Side-chain substitutions in a nanobody against a Carnobacterium glycine cleavage H-family protein

Target, the glycine cleavage H-family protein: MTVYYSENGLWLEEVQEGIKVGISAKGQDDLGEVMFVDLTPETTQVEKDATLIGVEAAKAVTELTSPVKGQVVAWNLELSENPELLNSTKKEDNWIVILDQVDKELLSSLAISE

Starting nanobody: DVQLVESGGGLVQAGGSLRLSCAASGFTFSDYNMYWGRQAPGKGREWVSGINRSGTITAYASSVKGRFTISRDNAKNTLYLQMNNLKPEDTALYYCARGPSSYSGKEGDFYWGQGTQVTVSS

Modelled complex:
């Protein structure tokens, strides 16, 4: 499966359900250890540059924004109680959201390596 | 062998209620976030509701919030969706899904059940 990378520190992977989005190694290095995640799981539609989650981490208090527009398929509902999952190197741990109806041309314009 | 078996669908009049169940086997149910989705004929899959492993966090699509309630019983390996005040636009095949596990170390793909049909007549 092809994995894309945003400049703001996200990985995006094509999966059967759509586009899975998580924090990349660069994102982890930029933020340091994540200690708190602000998740708004009622959101069903994400616009380009809209906030996915708020993050409080050792090097920053910031928002991770989506590089793409899409329809939410699922949020990682564990992040509110288990923000340390974003510190893991495993995609099954550090994913944030799965999006459908993502523009393939926009997706393909993202980097394929960090 | 992972299995998700939905039940409780059927034909119901608008304004009625149904309770869907999803029986899980072949994996440690309590390790996984669980989800309900639905698909109407000719449409893509629509997110309906999700619940975290412990059941302490629930989320709903805006179109169903206030009418649907997701719950889980980890002792019985069962996910539920209580659907109240049903509308014709709720007509769809309803799927439960197992989300990626943060604790089992398996590949991070969703697993979908076969679905149970819900038909709401006006």
């Amino acid at each position: 499966m092809t994995v894309y990378y945003s400049e703001n520190g996200l990985w995006l992977e094509e999966v059967q359900e759509g586009i899975k989005v998580g924090i990349s190694a660069k994102g982890q290095d930029d933020l340091g250890e994540v200690m708190f995640v602000d998740l708004t799981p009622e959101t069903t539609q994400v616009e380009k540059d809209a906030t996915l989650i708020g993050v409080e981490a050792a090097k920053a208090v910031t928002e991770l924004t989506s590089p793409v527009k899409g329809q939410v398929v699922a949020w990682n509902l564990e992040l509110s109680e288990n923000p340390e999952l974003l510190n893991s190197t495993k995609k099954e741990d550090n994913w944030i959201v799965i999006l459908d109806q993502v523009d393939k041309e926009l997706l393909s314009s993202l980097a394929i390596s960090e | 062998d992972v299995q998700l078996v939905e039940s409780g669908g059927g034909l119901v009049q608008a304004g009625g209620s149904l309770r869907l169940s999803c029986a899980a086997s072949g994996f440690t149910f309590s390790d996984y976030n669980m989800y309900w989705g639905r698909q109407a004929p000719g449409k893509g899959r629509e997110w309906v509701s999700g619940i975290n492993r412990s059941g302490t966090i629930t989320a709903y699509a805006s179109s169903v919030k206030g009418r649907f309630t997701i719950s889980r019983d980890n002792a019985k390996n069962t996910l539920y969706l209580q659907m109240n005040n049903l509308k014709p636009e709720d007509t769809a095949l309803y799927y439960c899904a197992r989300g990626p596990s943060s604790y089992s170390g398996k590949e991070g793909d969703f697993y979908w059940g076969q679905g149970t049909q819900v038909t709401v007549s006006s």

The site on the target combines a largely nonpolar patch (strand residues V73, A74 and I98, helix residue L77, loop residues P41 and W95) with several glutamates: E78 and E81 on the helix, E17 and E42 in loops. At the start, the nanobody's CDR1 and CDR2 cover the helix and the adjoining strand, CDR3 reaches target E17 and W95, and the framework meets target P41 and E42.

All structures and binding effects described here are computed, and none is measured. Each mutant is compared with the parent sequence, meaning the best design up to that point. Numbering runs sequentially along each chain, with no antibody scheme, and residues belong to the nanobody unless marked as the target's.

1. F110→V, in CDR3, leaves predicted affinity about level, so the parent sequence stays. The phenylalanine lies against target E17, A74, W95 and I98. Valine keeps only the first of these, but adds a hydrogen bond to it through its own backbone, while P100 picks up target I98. These gains may offset the loss of the ring.

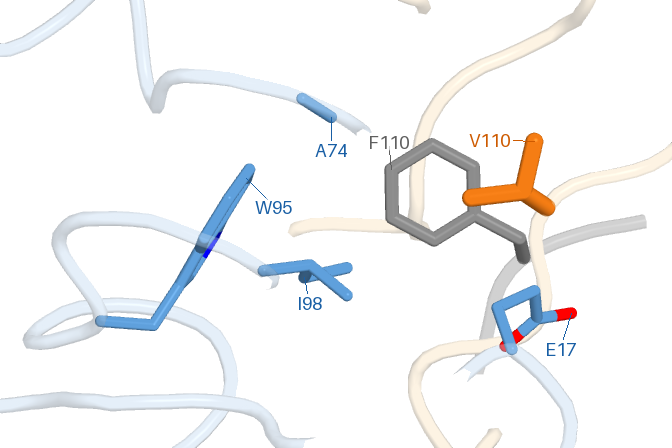
F110→V beside target E17, A74, W95 and I98, with the old side chain in gray, the new one in orange and target residues in blue. Dashes in these pictures mark polar contacts in a single prediction; a bond that most other predictions lack is treated as absent in the text.

2. F110→Y is expected to hurt and is dropped. The mutant has no reliable modelled placement, so its contacts are unknown. The only addition is a hydroxyl, which plausibly lacks room or a polar partner where the ring meets target A74, W95 and I98.

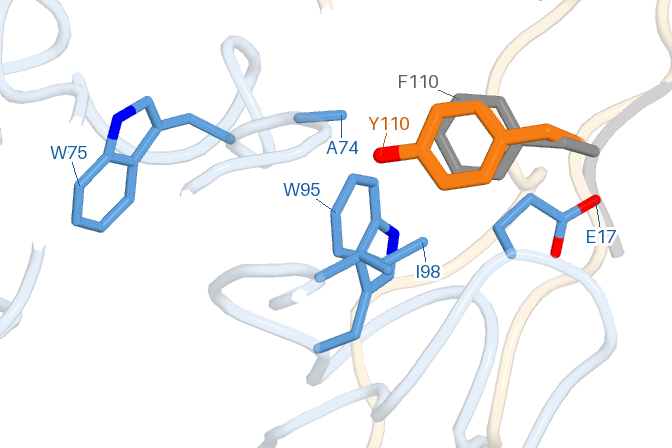
F110→Y laid onto the parent sequence's pose, with target E17, A74, W75, W95 and I98.

3. S54→R, in CDR2, is predicted to be harmless but brings no gain, and is not kept. Serine only grazes target E81, whereas arginine forms a salt bridge with it. An ion pair at the edge of an interface often earns little, because water competes for both charges and the long side chain loses freedom.

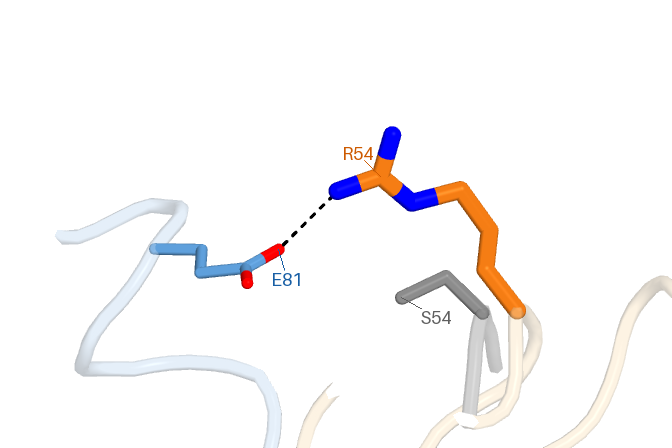
S54→R with target E81.

4. With Y35→G, in CDR1, predicted affinity falls, so tyrosine stays. Its ring rests on target A74 and L77, and its hydroxyl hydrogen-bonds to the backbone of target W75. Glycine can supply neither interaction, which probably explains why this mutant cannot be placed with confidence.

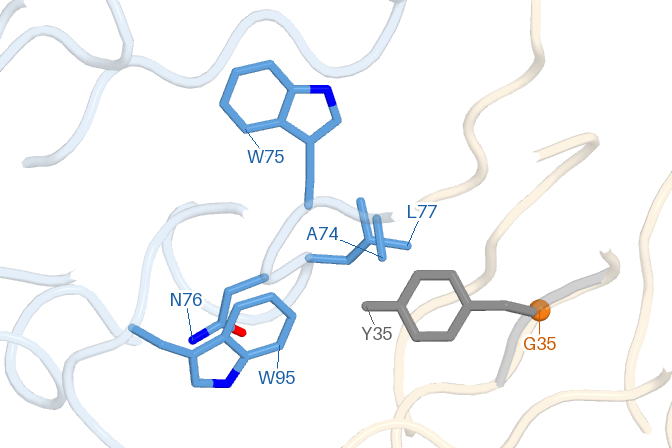
Y35→G laid onto the parent sequence's pose, with target A74, W75, N76, L77 and W95.

5. I57→V + P100→M, in CDR2 and CDR3, comes out behind in the prediction and is discarded. In the parent sequence, I57 leans on target E81 and P100 on target W95. The mutant's pose is uncertain. Replacing proline could loosen CDR3, but this pair alone cannot show which substitution is responsible.

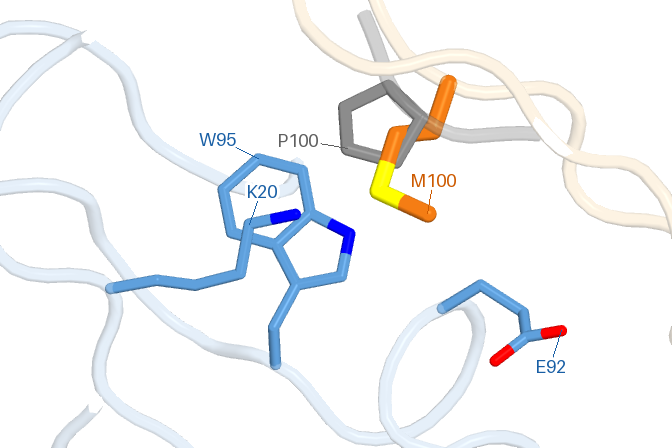
P100→M with target K20, E92 and W95.

6. R53→K, in CDR2, makes little difference to predicted affinity, and arginine remains. Arginine engages target E78 through packing, a salt bridge and a hydrogen bond from its own backbone. Lysine retains just the packing. The positive charge is conserved, but the contacts do not explain why the losses cost so little.

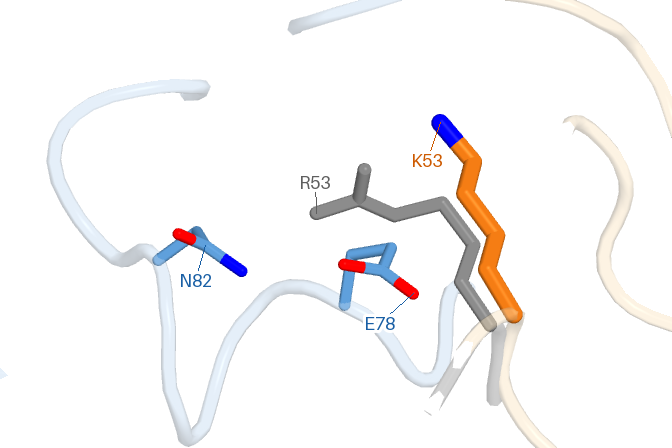
R53→K with target E78 and N82.

7. Y35→W is expected to reduce affinity and is rejected. No dependable pose emerges. Tryptophan is still aromatic, but it is bulkier and lacks the hydroxyl that reaches the backbone of target W75. Taken with the glycine result, this suggests that the space beside target A74 and L77 suits tyrosine's particular shape and hydrogen bond.

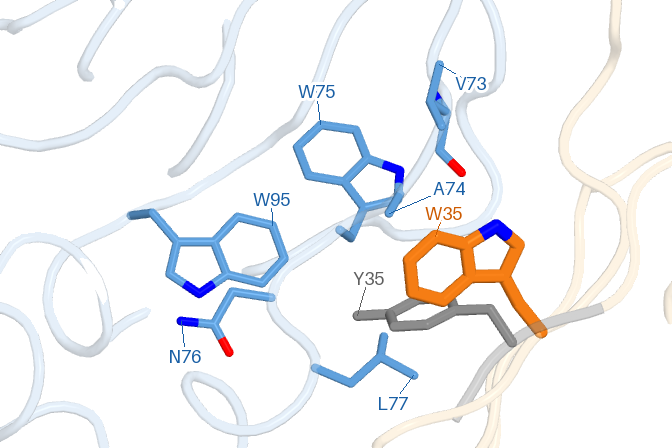
Y35→W with target V73, A74, W75, N76, L77 and W95.

8. T56→S + I57→V, both in CDR2, is expected to help, and this mutant becomes the parent sequence. Each side chain loses a methyl group while keeping its role: residue 56 hydrogen-bonds to target E81, and residue 57 sits against it. Framework K65 also gains packing with target E42. The trimmed loop may settle more comfortably, though neither substitution can be credited alone. Since valine is acceptable here, methionine looks the likelier problem in mutant 5.

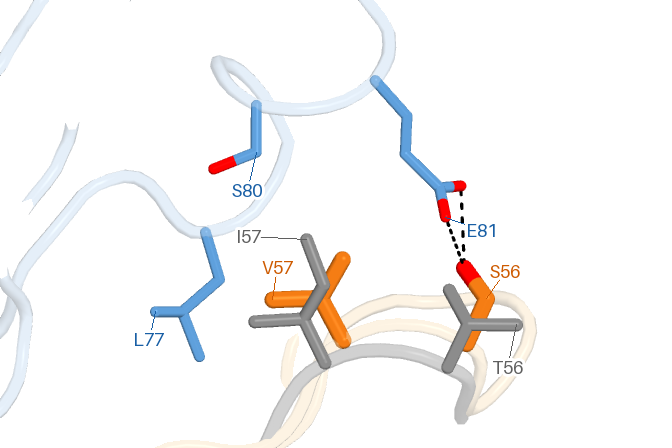
T56→S + I57→V with target L77, S80 and E81.

9. Predicted affinity rises with N33→E, in CDR1, and the substitution is carried forward. In the current parent sequence, asparagine only brushes target N76, L77 and E78. Glutamate lies against target L77 and E78 and hydrogen-bonds to the backbone of both. Backbone NH groups near the start of a helix are good partners for a carboxylate, which probably outweighs the nearby negative charge of target E78. The gain comes despite other shifts: Y35 and N52 lose packing with target L77, W47 loses target T44, and E107 now sits near the like charge of target E92.

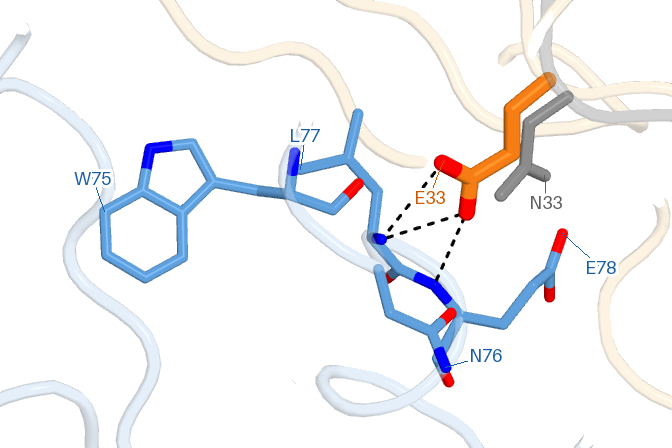
N33→E with target W75, N76, L77 and E78.

10. A59→F, in CDR2, is predicted to be very harmful, so alanine is retained. Its methyl group tucks against target P41 and L77. Those neighbors are nonpolar, but the gap between them is probably too tight for a phenyl ring, and the mutant has no trustworthy pose.

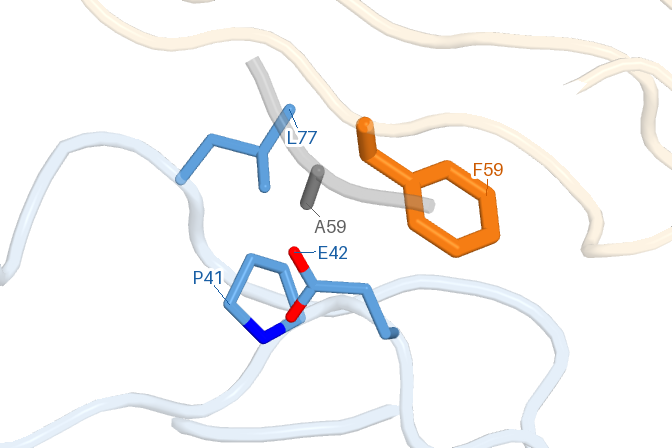
A59→F with target P41, E42 and L77.

11. R53→K, now made alongside E33, S56 and V57, comes out behind in the prediction and is not adopted. Lysine preserves the packing and backbone hydrogen bond with target E78 but loses the salt bridge. E107 also moves away from target E92. The same substitution is neutral in mutant 6, so the bridge may matter more once E33 places another negative charge beside target E78.

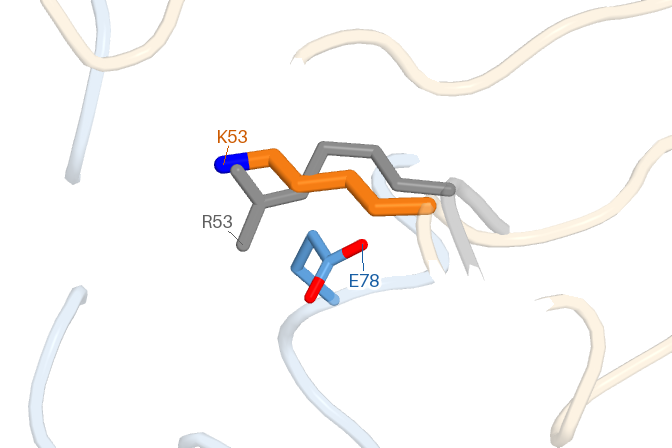
R53→K with target E78.

12. E107→S, in CDR3, is expected to leave affinity about unchanged, and the parent sequence stands. Serine removes the close approach to the like-charged target E92 and hydrogen-bonds to target E13, while N52 gains contact with target E78. These changes look favorable, so the contacts do not account for the flat result. Water may already screen the repulsion.

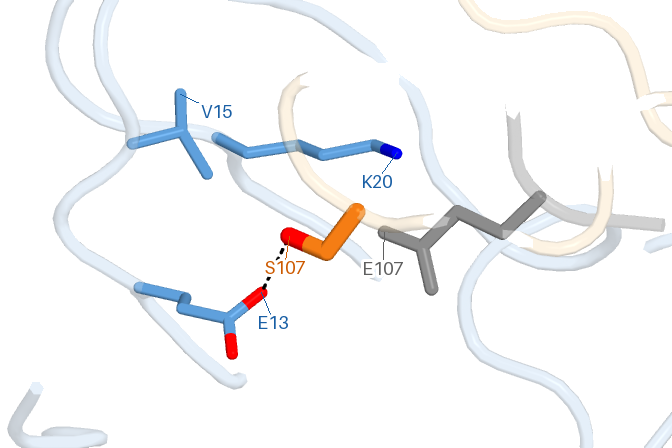
E107→S, with the parent sequence laid onto the mutant's pose, beside target E13, V15 and K20.

13. P100→L is expected to hurt, and proline stays. Proline contacts target W95 and I98, whereas leucine contacts target W95 and K20. That trades a nonpolar partner for a charged one and removes a restraint on the CDR3 backbone. A preference for the compact, rigid ring would also fit the methionine-containing mutant 5.

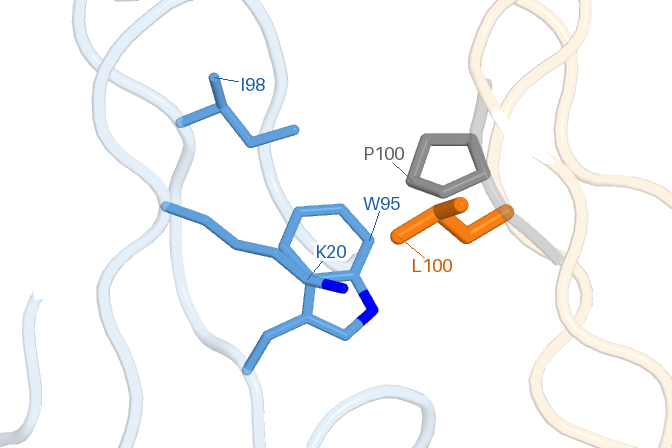
P100→L with target K20, W95 and I98.

14. F110→L comes out ahead in the prediction and joins the parent sequence. At this stage phenylalanine touches target E17, V73 and A74, and its backbone hydrogen-bonds to that glutamate. Leucine keeps all of this except the contact with target V73, so added contacts are not the explanation. A medium-sized aliphatic side chain may simply fit more easily. That agrees with valine being neutral and tyrosine harmful in the predictions, although both come from an earlier parent sequence.

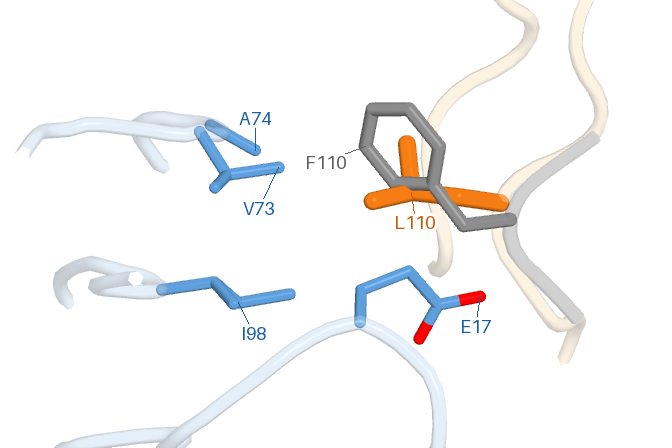
F110→L with target E17, V73, A74 and I98.

15. For I51→W, in CDR2, predicted affinity falls, and isoleucine is kept. Either residue makes only glancing contact with target L77, so the effect is probably indirect, with the larger ring shifting how the nanobody sits. Framework G44 gains a hydrogen bond to target Q71, and R45 gains bonds to target E17 and D100. Meanwhile packing is lost between W47 and target P41, V57 and target S80, and L110 and target A74. The new polar contacts apparently fail to compensate.

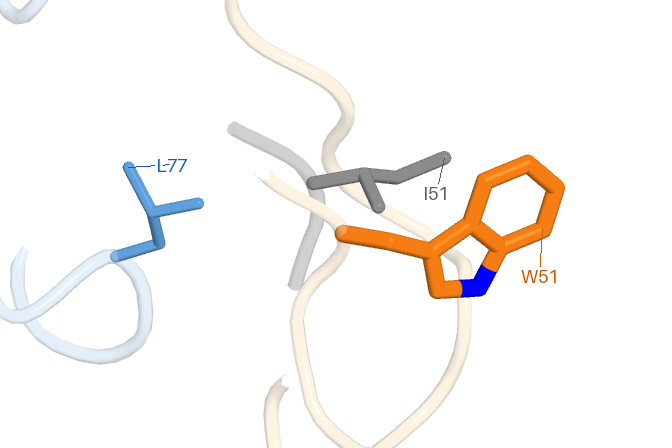
I51→W with target L77.

16. V57→Y + L110→K is expected to reduce affinity sharply, and neither is kept. Valine rests on target S80 and E81, while tyrosine spreads across target L39, L77 and S80. Lysine gives up leucine's hold on target E17 and A74 and merely skims target Q16, to which the D109 backbone now hydrogen-bonds. CDR1 changes too: E33 loses its packing and hydrogen bond with target E78, and Y35 its bond to target W75. Bulk at 57, charge at 110 or both could be displacing the nanobody.

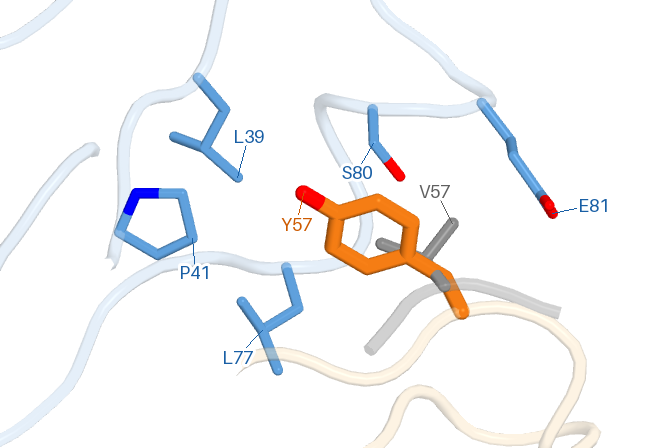
V57→Y with target L39, P41, L77, S80 and E81.

17. N52→K, in CDR2, comes out far behind in the prediction and is set aside. Asparagine sits at the fringe of contact with target L77, E78 and E81. A positive charge might seem suited to those glutamates, yet no convincing pose is found. Lysine may be too long for this spot or may disturb the neighboring E33 and R53 interactions.

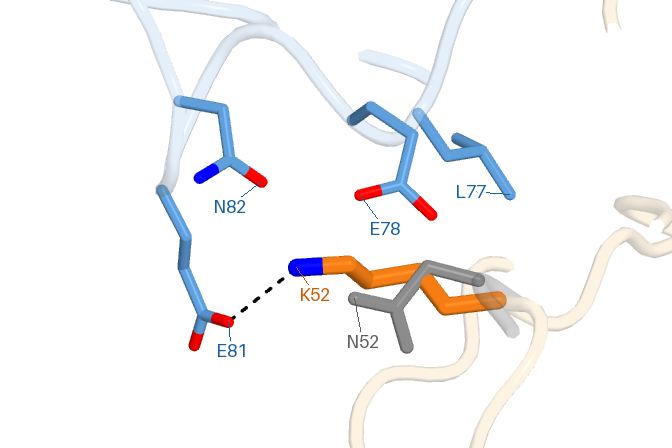
N52→K with target L77, E78, E81 and N82.

18. Y35→T is predicted to be harmful, so the parent sequence is unchanged. Threonine hardly reaches target V73, and it loses tyrosine's packing against target A74 and hydrogen bond to target W75. E33 also lets go of target E78. R45 exchanges its bond to target Q71 for a hydrogen bond to target E17 and a salt bridge with target D100, and P100 gains target K20. As with glycine and tryptophan, the likely cost is the loss of a ring that both fits and positions a hydroxyl.

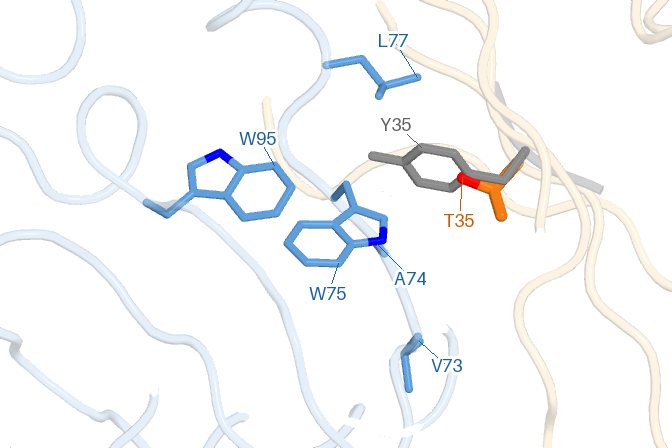
Y35→T with target V73, A74, W75, L77 and W95.

The best design overall is mutant 14, which carries N33→E + T56→S + I57→V + F110→L. It comes out far ahead of the starting nanobody in the prediction, and its interface is modelled with confidence.

Final nanobody: DVQLVESGGGLVQAGGSLRLSCAASGFTFSDYEMYWGRQAPGKGREWVSGINRSGSVTAYASSVKGRFTISRDNAKNTLYLQMNNLKPEDTALYYCARGPSSYSGKEGDLYWGQGTQVTVSS

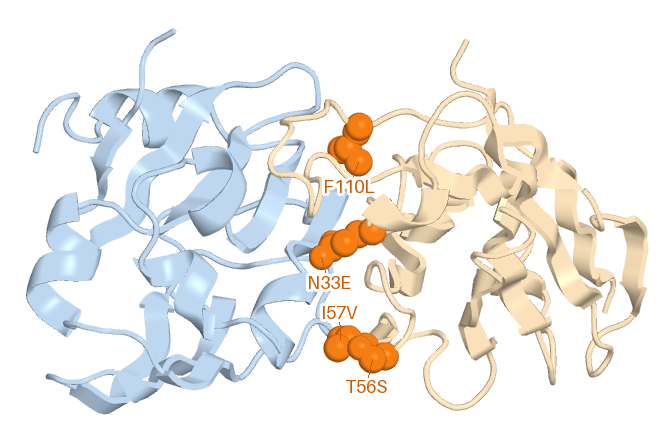
The whole final complex, with the target in pale blue, the nanobody in pale orange and the side chains that differ from the start as orange spheres.

Against this target, the predictions favor side chains that hydrogen-bond to the backbone where strand meets helix: tyrosine at 35 for target W75, and glutamate at 33 for target L77 and E78. With E33 present, they prefer arginine to lysine at 53, pairing with target E78. CDR2 does best with compact residues, namely serine at 56 together with valine at 57 beside target E81, and alanine at 59 against target P41 and L77. In CDR3 they favor proline at 100 on target W95, and leucine at 110 on target E17 and A74. Framework R45, W47, S62, K65 and W112 complete the modelled interface, though no mutant tests them.

The predictions argue against replacing Y35 or P100, putting large rings at 51 or 59, using lysine at 52 or tyrosine at 110, and combining tyrosine at 57 with lysine at 110. Although the site is acidic, adding a positive charge at 54 or removing a negative one at 107 brings no predicted gain, so close fit and backbone hydrogen bonds appear to count for more than simple charge matching.